The target is a thioesterase from Haloferacaceae.

Target sequence: MSFVTEVEVRFRDHDSFGHVNNAVYATYCEQARVGYFEKVMGVPLSDPHIVVAHLELDYRAPIEGVGTAEVKVEAGEIGGKSFPLYYEISYEGEVVATGETVQVAMDEAGRPTRVPDSWREAIAAHP

Starting binder sequence: GKQTFILRFPADIDLDRILRVARELMSYDSRPNTRVSADIVRSGDVITLTLVWRDLDDEEEEEEN

Predicted complex (target, then binder):
Amino acid sequence: MSFVTEVEVRFRDHDSFGHVNNAVYATYCEQARVGYFEKVMGVPLSDPHIVVAHLELDYRAPIEGVGTAEVKVEAGEIGGKSFPLYYEISYEGEVVATGETVQVAMDEAGRPTRVPDSWREAIAAHP
Amino acid sequence: GKQTFILRFPADIDLDRILRVARELMSYDSRPNTRVSADIVRSGDVITLTLVWRDLDDEEEEEEN
Repeated sequence: MSFVTEVEVRFRDHDSFGHVNNAVYATYCEQARVGYFEKVMGVPLSDPHIVVAHLELDYRAPIEGVGTAEVKVEAGEIGGKSFPLYYEISYEGEVVATGETVQVAMDEAGRPTRVPDSWREAIAAHP
Repeated sequence: GKQTFILRFPADIDLDRILRVARELMSYDSRPNTRVSADIVRSGDVITLTLVWRDLDDEEEEEEN
């Protein structure tokens, strides 16, 4: 089951070429990821124990307007110390980018640690 | 630690736009005591930008081979 959230596409997101700056797509993913942490995993924004170690984005089409984009987030197979999230960014009904991030659970000393059972259970229970 | 961003663009994108994206992302994630490197490779119809950040205070830096 996927988590879907909406992000605002603002005029300020555009570069001088009239398209959304491709670097901004990562911030759309970040907004959606924070929503996933809070609403699916029950992990607050202030939790310092998750680090994004890897980001991949495949840009498929430019966004040439303003308004609303949708970001679909799905978790993949959870590893020992990390878990992947997959993203699909859509604008006006068309997929404009897809992506993946790998989140690493961190202990209080800032070292990678086992993904908590509560996170595994919350992700697995997400309808 | 180490953080890696891999961004893939269709080959018809203007290279200047990729360079702008690289510059923007390197500025946004410019944390103190962090080294960043960028690599751009064209393979077929895809151009891949790879950005790697590494903490300068990390002892793993001394063991890199």

All structures and effects of sequence changes described here are computed predictions, not measurements.

## Trial 1

What do K2R and R8K do? Binder K2 grazes target A53, while R8 forms salt bridges with target E56 and D58 and backbone hydrogen bonds with L57 and Y59.

Prediction: Affinity falls, and no reliable pose emerges. Lysine keeps the charge but may bridge two acids less well than arginine, though K2R could also be responsible.

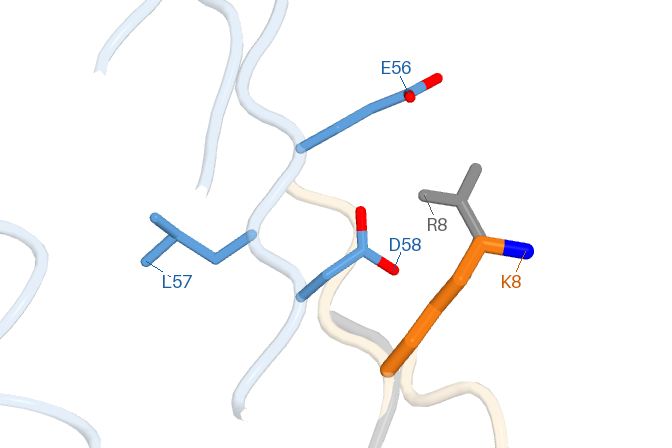
R8K overlaid on the earlier pose near target E56, L57 and D58, with the old side chain gray, the new one orange and target residues blue. Only one of the repeated predictions is pictured each time, with dashes for its possible hydrogen bonds; the discussion ignores those that don't recur across predictions.

## Trial 2

How do R20H and R54Q fare? Binder R20 brushes target S16, F17 and N21; R54 has no steady target contact.

Prediction: The pair is expected to hurt. The binder's placement becomes uncertain, which such light contacts do not explain.

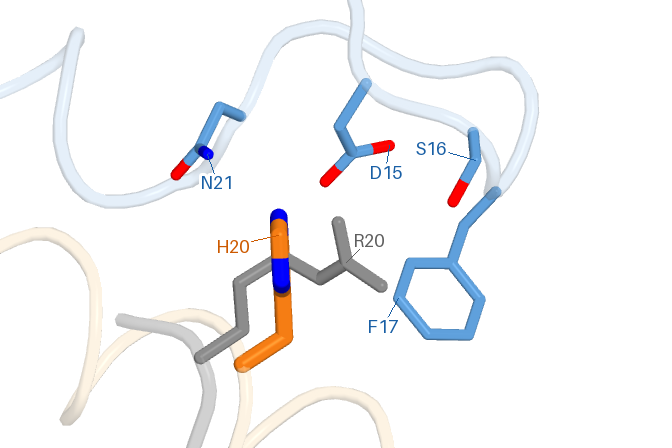
R20H near target D15, S16, F17 and N21.

## Trial 3

What about R20S with L25I? Both sit in the binder's first helix, R20 at the interface's edge and L25 against target A23.

Prediction: Binding is less likely, with no dependable pose. Isoleucine branches near the backbone and may suit this helix less well, but its effect is not isolated.

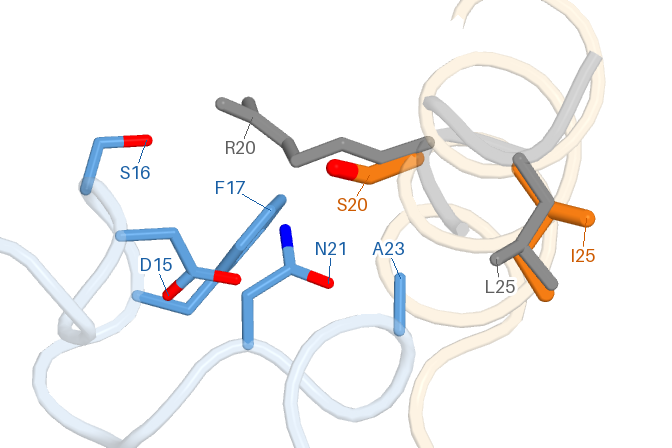
R20S and L25I near target S16, F17 and A23.

## Trial 4

What follows from Q3L, F5M and V21A? In the binder's first strand, Q3 touches target A53 and hydrogen-bonds to the V52 backbone, while F5 rests on target L55. Helical V21 meets target N22 and A23.

Prediction: Affinity rises sharply, and this becomes the working design. Binder L3 gives up the hydrogen bond but keeps touching target A53; M5 and A21 keep their predecessors' partners. A smaller alanine may let the helix settle closer, and flexible methionine may fit better, but the credit cannot be divided.

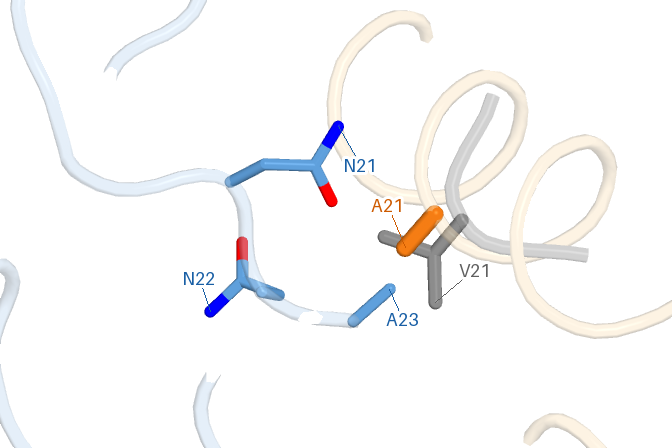
V21A beside target N21, N22 and A23.

## Trial 5

How does the working design take L3T and D14E? Binder L3 lies against target A53, and loop residue D14 has no lasting target contact.

Prediction: These changes are expected to hurt. Binder T3 only skims target V52 and A53, and E14 just reaches target F17. Reduced nonpolar packing at position 3 is a plausible cause.

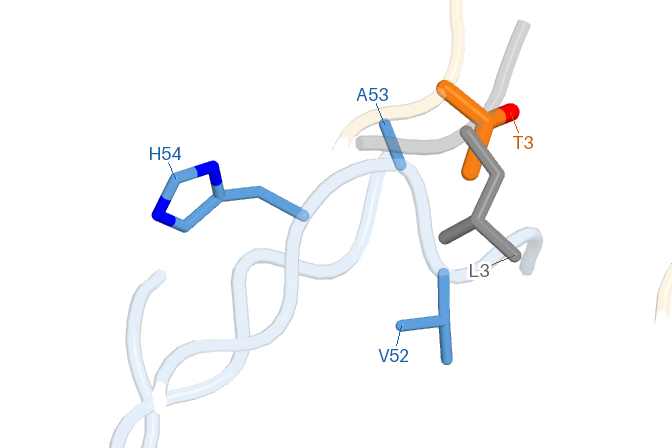
L3T beside target V52, A53 and H54.

## Trial 6

What happens with R8A and A21R? Binder R8 bridges target E56 and D58, and A21 sits against target N22 and A23.

Prediction: Affinity drops steeply, leaving no trustworthy pose. Alanine cannot form salt bridges, and arginine may crowd position 21; either could account for the loss.

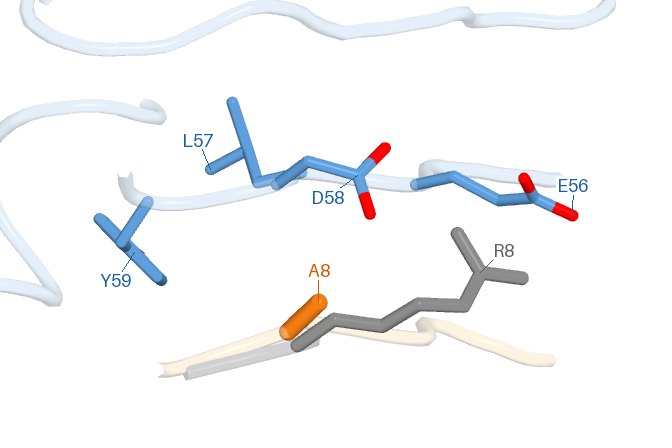
R8A overlaid on the earlier pose near target E56, D58 and Y59.

## Trial 7

And R8G with P10G? Binder R8 pairs with the target's two acids, E56 and D58, while P10 leans on target Y59.

Prediction: The binder is far less likely to bind, and its position is unresolved. Two glycines remove side-chain contacts and probably loosen the strand that pairs with the target.

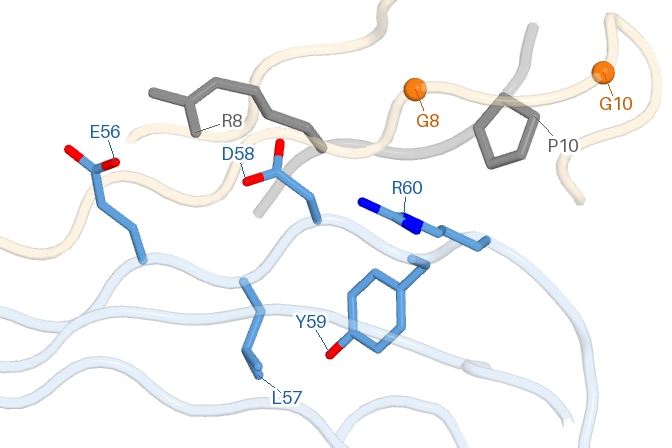
R8G and P10G overlaid on the earlier pose near target E56, D58 and Y59.

## Trial 8

What do T4A, F9M and R17Y bring? Binder T4 makes backbone hydrogen bonds with target A53 and L55, and F9 contacts target N22 and Y59. Binder R17 touches target H19 and hydrogen-bonds to N22.

Prediction: The trio is expected to hurt badly, and no clear pose results. Alanine can still make backbone bonds, so losing the F9 ring or the R17 side chain seems the likelier cause.

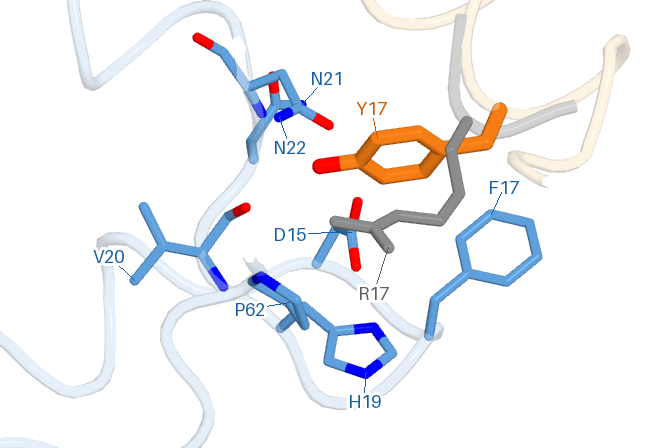
R17Y overlaid on the earlier pose near target F17, H19 and N22.

## Trial 9

What is the effect of L7M and F9L? Binder L7 nestles against target L57 and Y59, and F9 against target N22 and Y59.

Prediction: Affinity falls a long way, with no settled pose. Both replacements are hydrophobic, suggesting that shape also matters around target Y59.

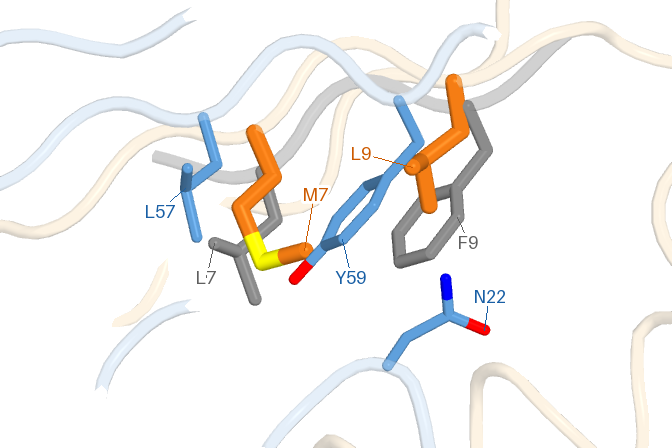
L7M and F9L overlaid on the earlier pose near target N22, L57 and Y59.

## Trial 10

How do M5I, L7E and E24D turn out? Binder M5 contacts target L55, L7 contacts target L57 and Y59, and E24 contacts target A23.

Prediction: Binding becomes much less likely, and the model cannot place the binder reliably. A charge in the nonpolar patch at position 7 is a likely culprit, though it is not tested alone.

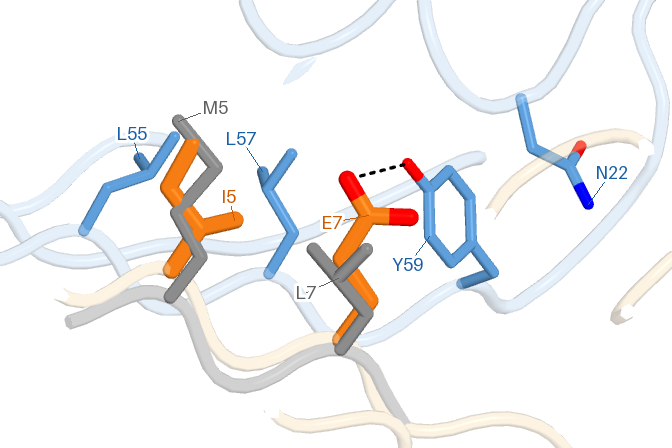
L7E and M5I near target L55, L57 and Y59.

## Trial 11

What comes of R8T, R20H and E24V? Binder R8 holds target E56 and D58, and E24 touches target A23. Binder R20 now lies against target D15 and F17 and hydrogen-bonds to S16.

Prediction: A large loss of affinity is expected. The binder adopts another pose, where none of the new residues steadily contacts the target. Losing the R8 salt bridges may help dislodge it.

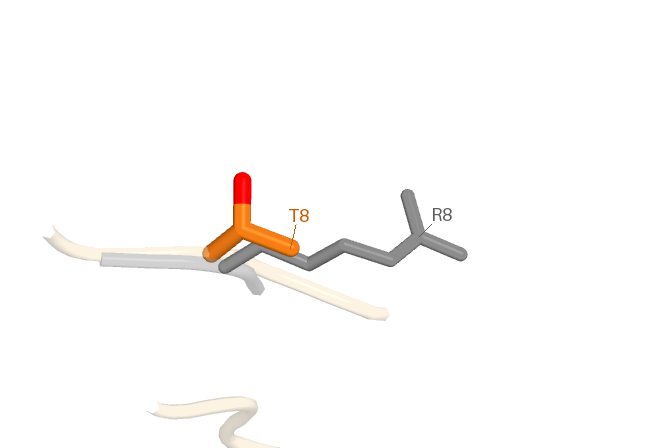
R8T with the old binder overlaid on the variant's pose, and no target residue close enough to draw.

## Trial 12

What about R20E and Y28K? Binder R20 meets target D15, S16 and F17, whereas Y28 has no regular target partner.

Prediction: The pair is expected to help, and both changes enter the working design. Binder E20 hydrogen-bonds to target S16, including its backbone, and K28 hydrogen-bonds to target T27. Binder R17 also gains a salt bridge with target D15. These bonds may outweigh the repulsion between E20 and that same aspartate.

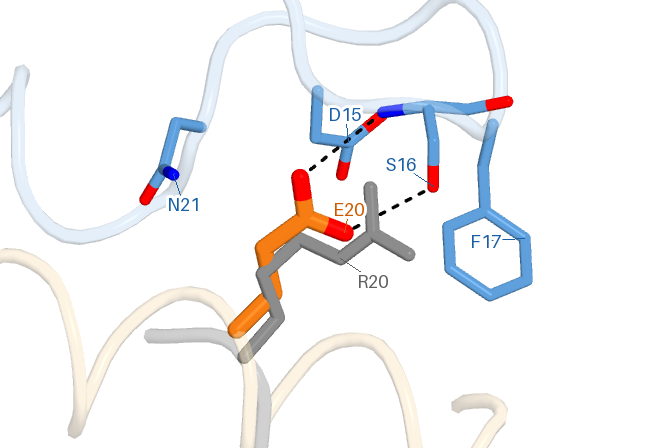
R20E near target D15, S16, F17 and N21.

## Trial 13

Where do L7N and D16A lead? Binder L7 covers target L57 and Y59, and D16 touches target F17.

Prediction: Affinity falls heavily, and the pose is uncertain. Polar asparagine is probably a poor substitute for leucine on this nonpolar surface, though D16A may contribute.

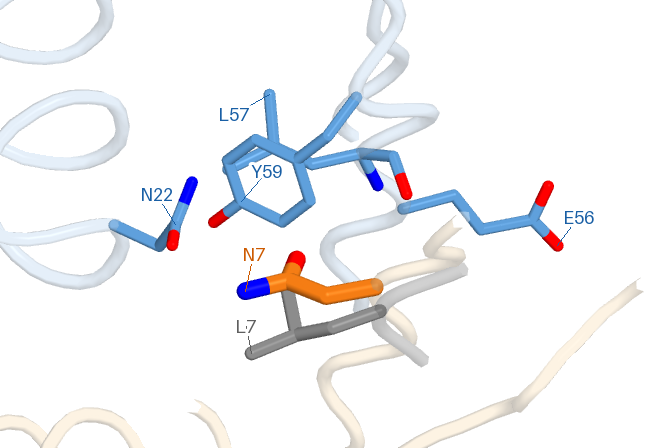
L7N overlaid on the earlier pose near target N22, L57 and Y59.

## Trial 14

How do K2F, R8M and P10Q fare? Binder K2 and P10 lightly touch target A53 and Y59, respectively, and R8 bridges target E56 and D58.

Prediction: Binding is less likely. The pose shifts, leaving all three new residues without steady target contacts. Methionine is long but uncharged, so it presumably cannot do arginine's job.

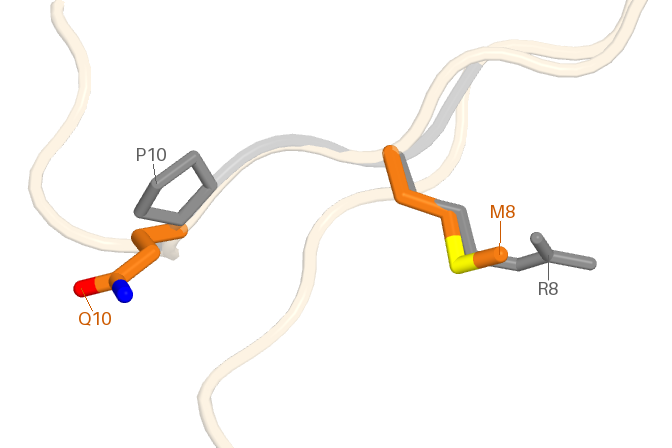
R8M and P10Q with the old binder overlaid on the variant's pose, and no target residue close enough to draw.

## Trial 15

What if L7N comes with L25Y? Binder L7 rests on target L57 and Y59, and L25 on target A23.

Prediction: This is expected to hurt greatly. The binder docks differently, with neither new residue in stable contact. Replacing two leucines may disrupt the nonpolar face shared by strand and helix.

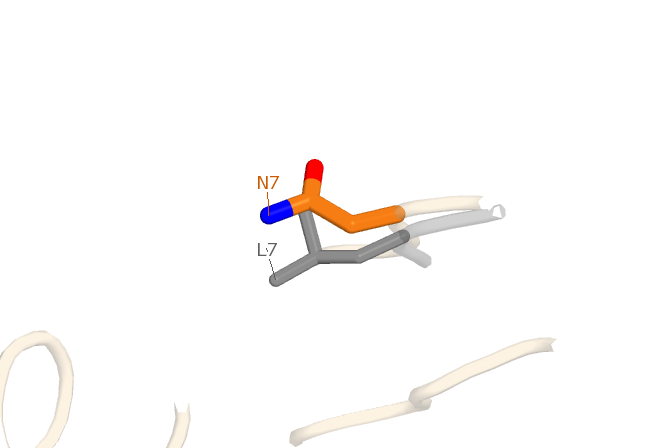
L7N with the old binder overlaid on the variant's pose, and no target residue close enough to draw.

## Trial 16

And L7N with L19E? Unlike L7, which contacts target L57 and Y59, binder L19 has no consistent target contact.

Prediction: Affinity again plunges, without a reliable pose. L7N is the common factor in similar losses, which points to it, although L19E could disturb the binder's own fold.

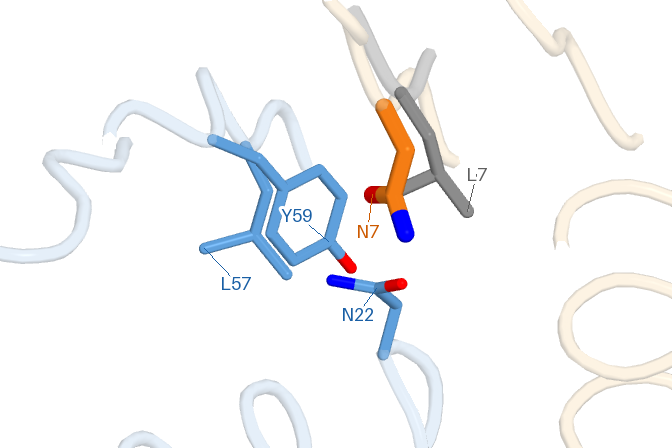
L7N overlaid on the earlier pose beside target N22, L57 and Y59.

## Trial 17

What do G1S and T34V do? Binder G1 begins the chain and T34 lies in its second strand; neither steadily touches the target.

Prediction: Affinity rises, and both changes join the working design. Neither new residue gains a steady contact, so the interface offers no explanation. Valine may stabilize the binder's own sheet.

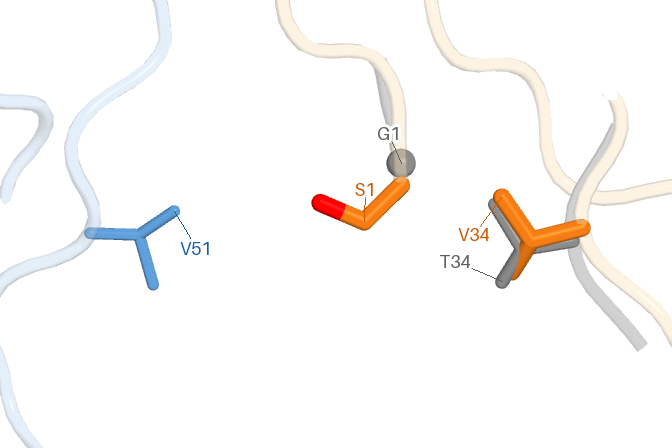
G1S and T34V, with target V51.

## Trial 18

What results from D16A with L25Y? Binder D16 lies against target F17, and L25 against target A23.

Prediction: The design is far less likely to bind. Binder A16 still touches target F17. Binder Y25 contacts target A23 and A26 and hydrogen-bonds to Y59 and the backbone of N22 and A23. However, binder E20 loses its hold on target D15 and S16, perhaps because the bulky tyrosine displaces the helix.

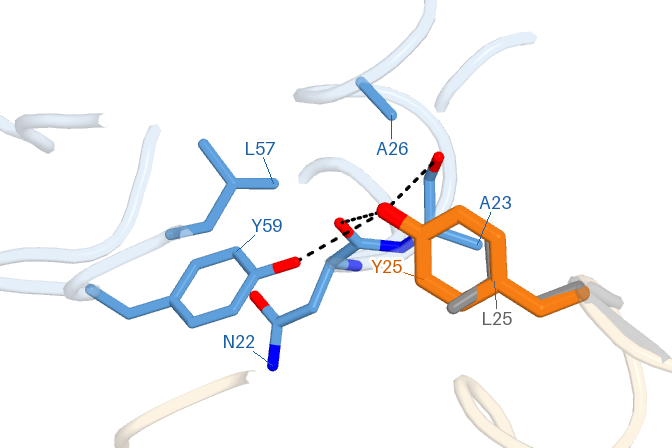
L25Y near target N22, A23, A26 and Y59.

## What does this target want?

The best design is the one from trial 17, carrying G1S, Q3L, F5M, R20E, V21A, Y28K and T34V. It has a confidently modelled interface and is predicted to bind far better than the start.

Final binder sequence: SKLTMILRFPADIDLDRILEAARELMSKDSRPNVRVSADIVRSGDVITLTLVWRDLDDEEEEEEN

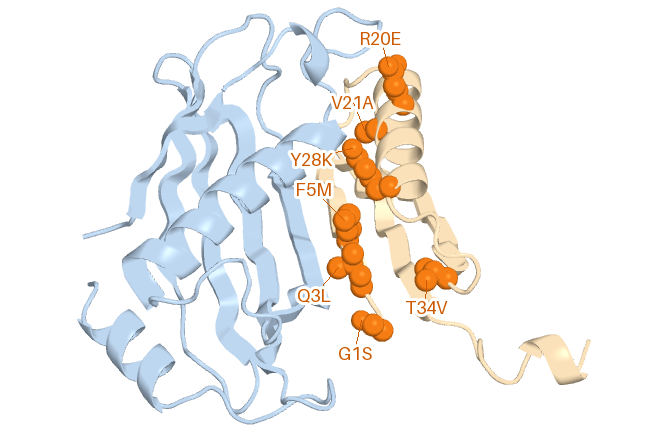
The final complex, with the target pale blue, the binder pale orange and side chains that differ from the start as orange spheres.

The predictions favor a binder strand that pairs, through the backbone of positions 4, 6 and 8, with target A53 through Y59. Nonpolar L3 and M5 cover target V52, A53 and L55. Binder L7 and F9 meet target Y59, and R8 bridges target E56 and D58. Every variant replacing L7, R8 or F9 is predicted to bind less well, even with similar side chains, though always alongside other changes.

On the binder's helix, the predictions favor small A21 and nonpolar L25 against target A23, R17 pairing with target D15, and E20 hydrogen-bonding to target S16. They argue against polar or charged residues at binder position 7, giving up the arginine at 8 or the ring at 9, and adding bulk at 21 or 25.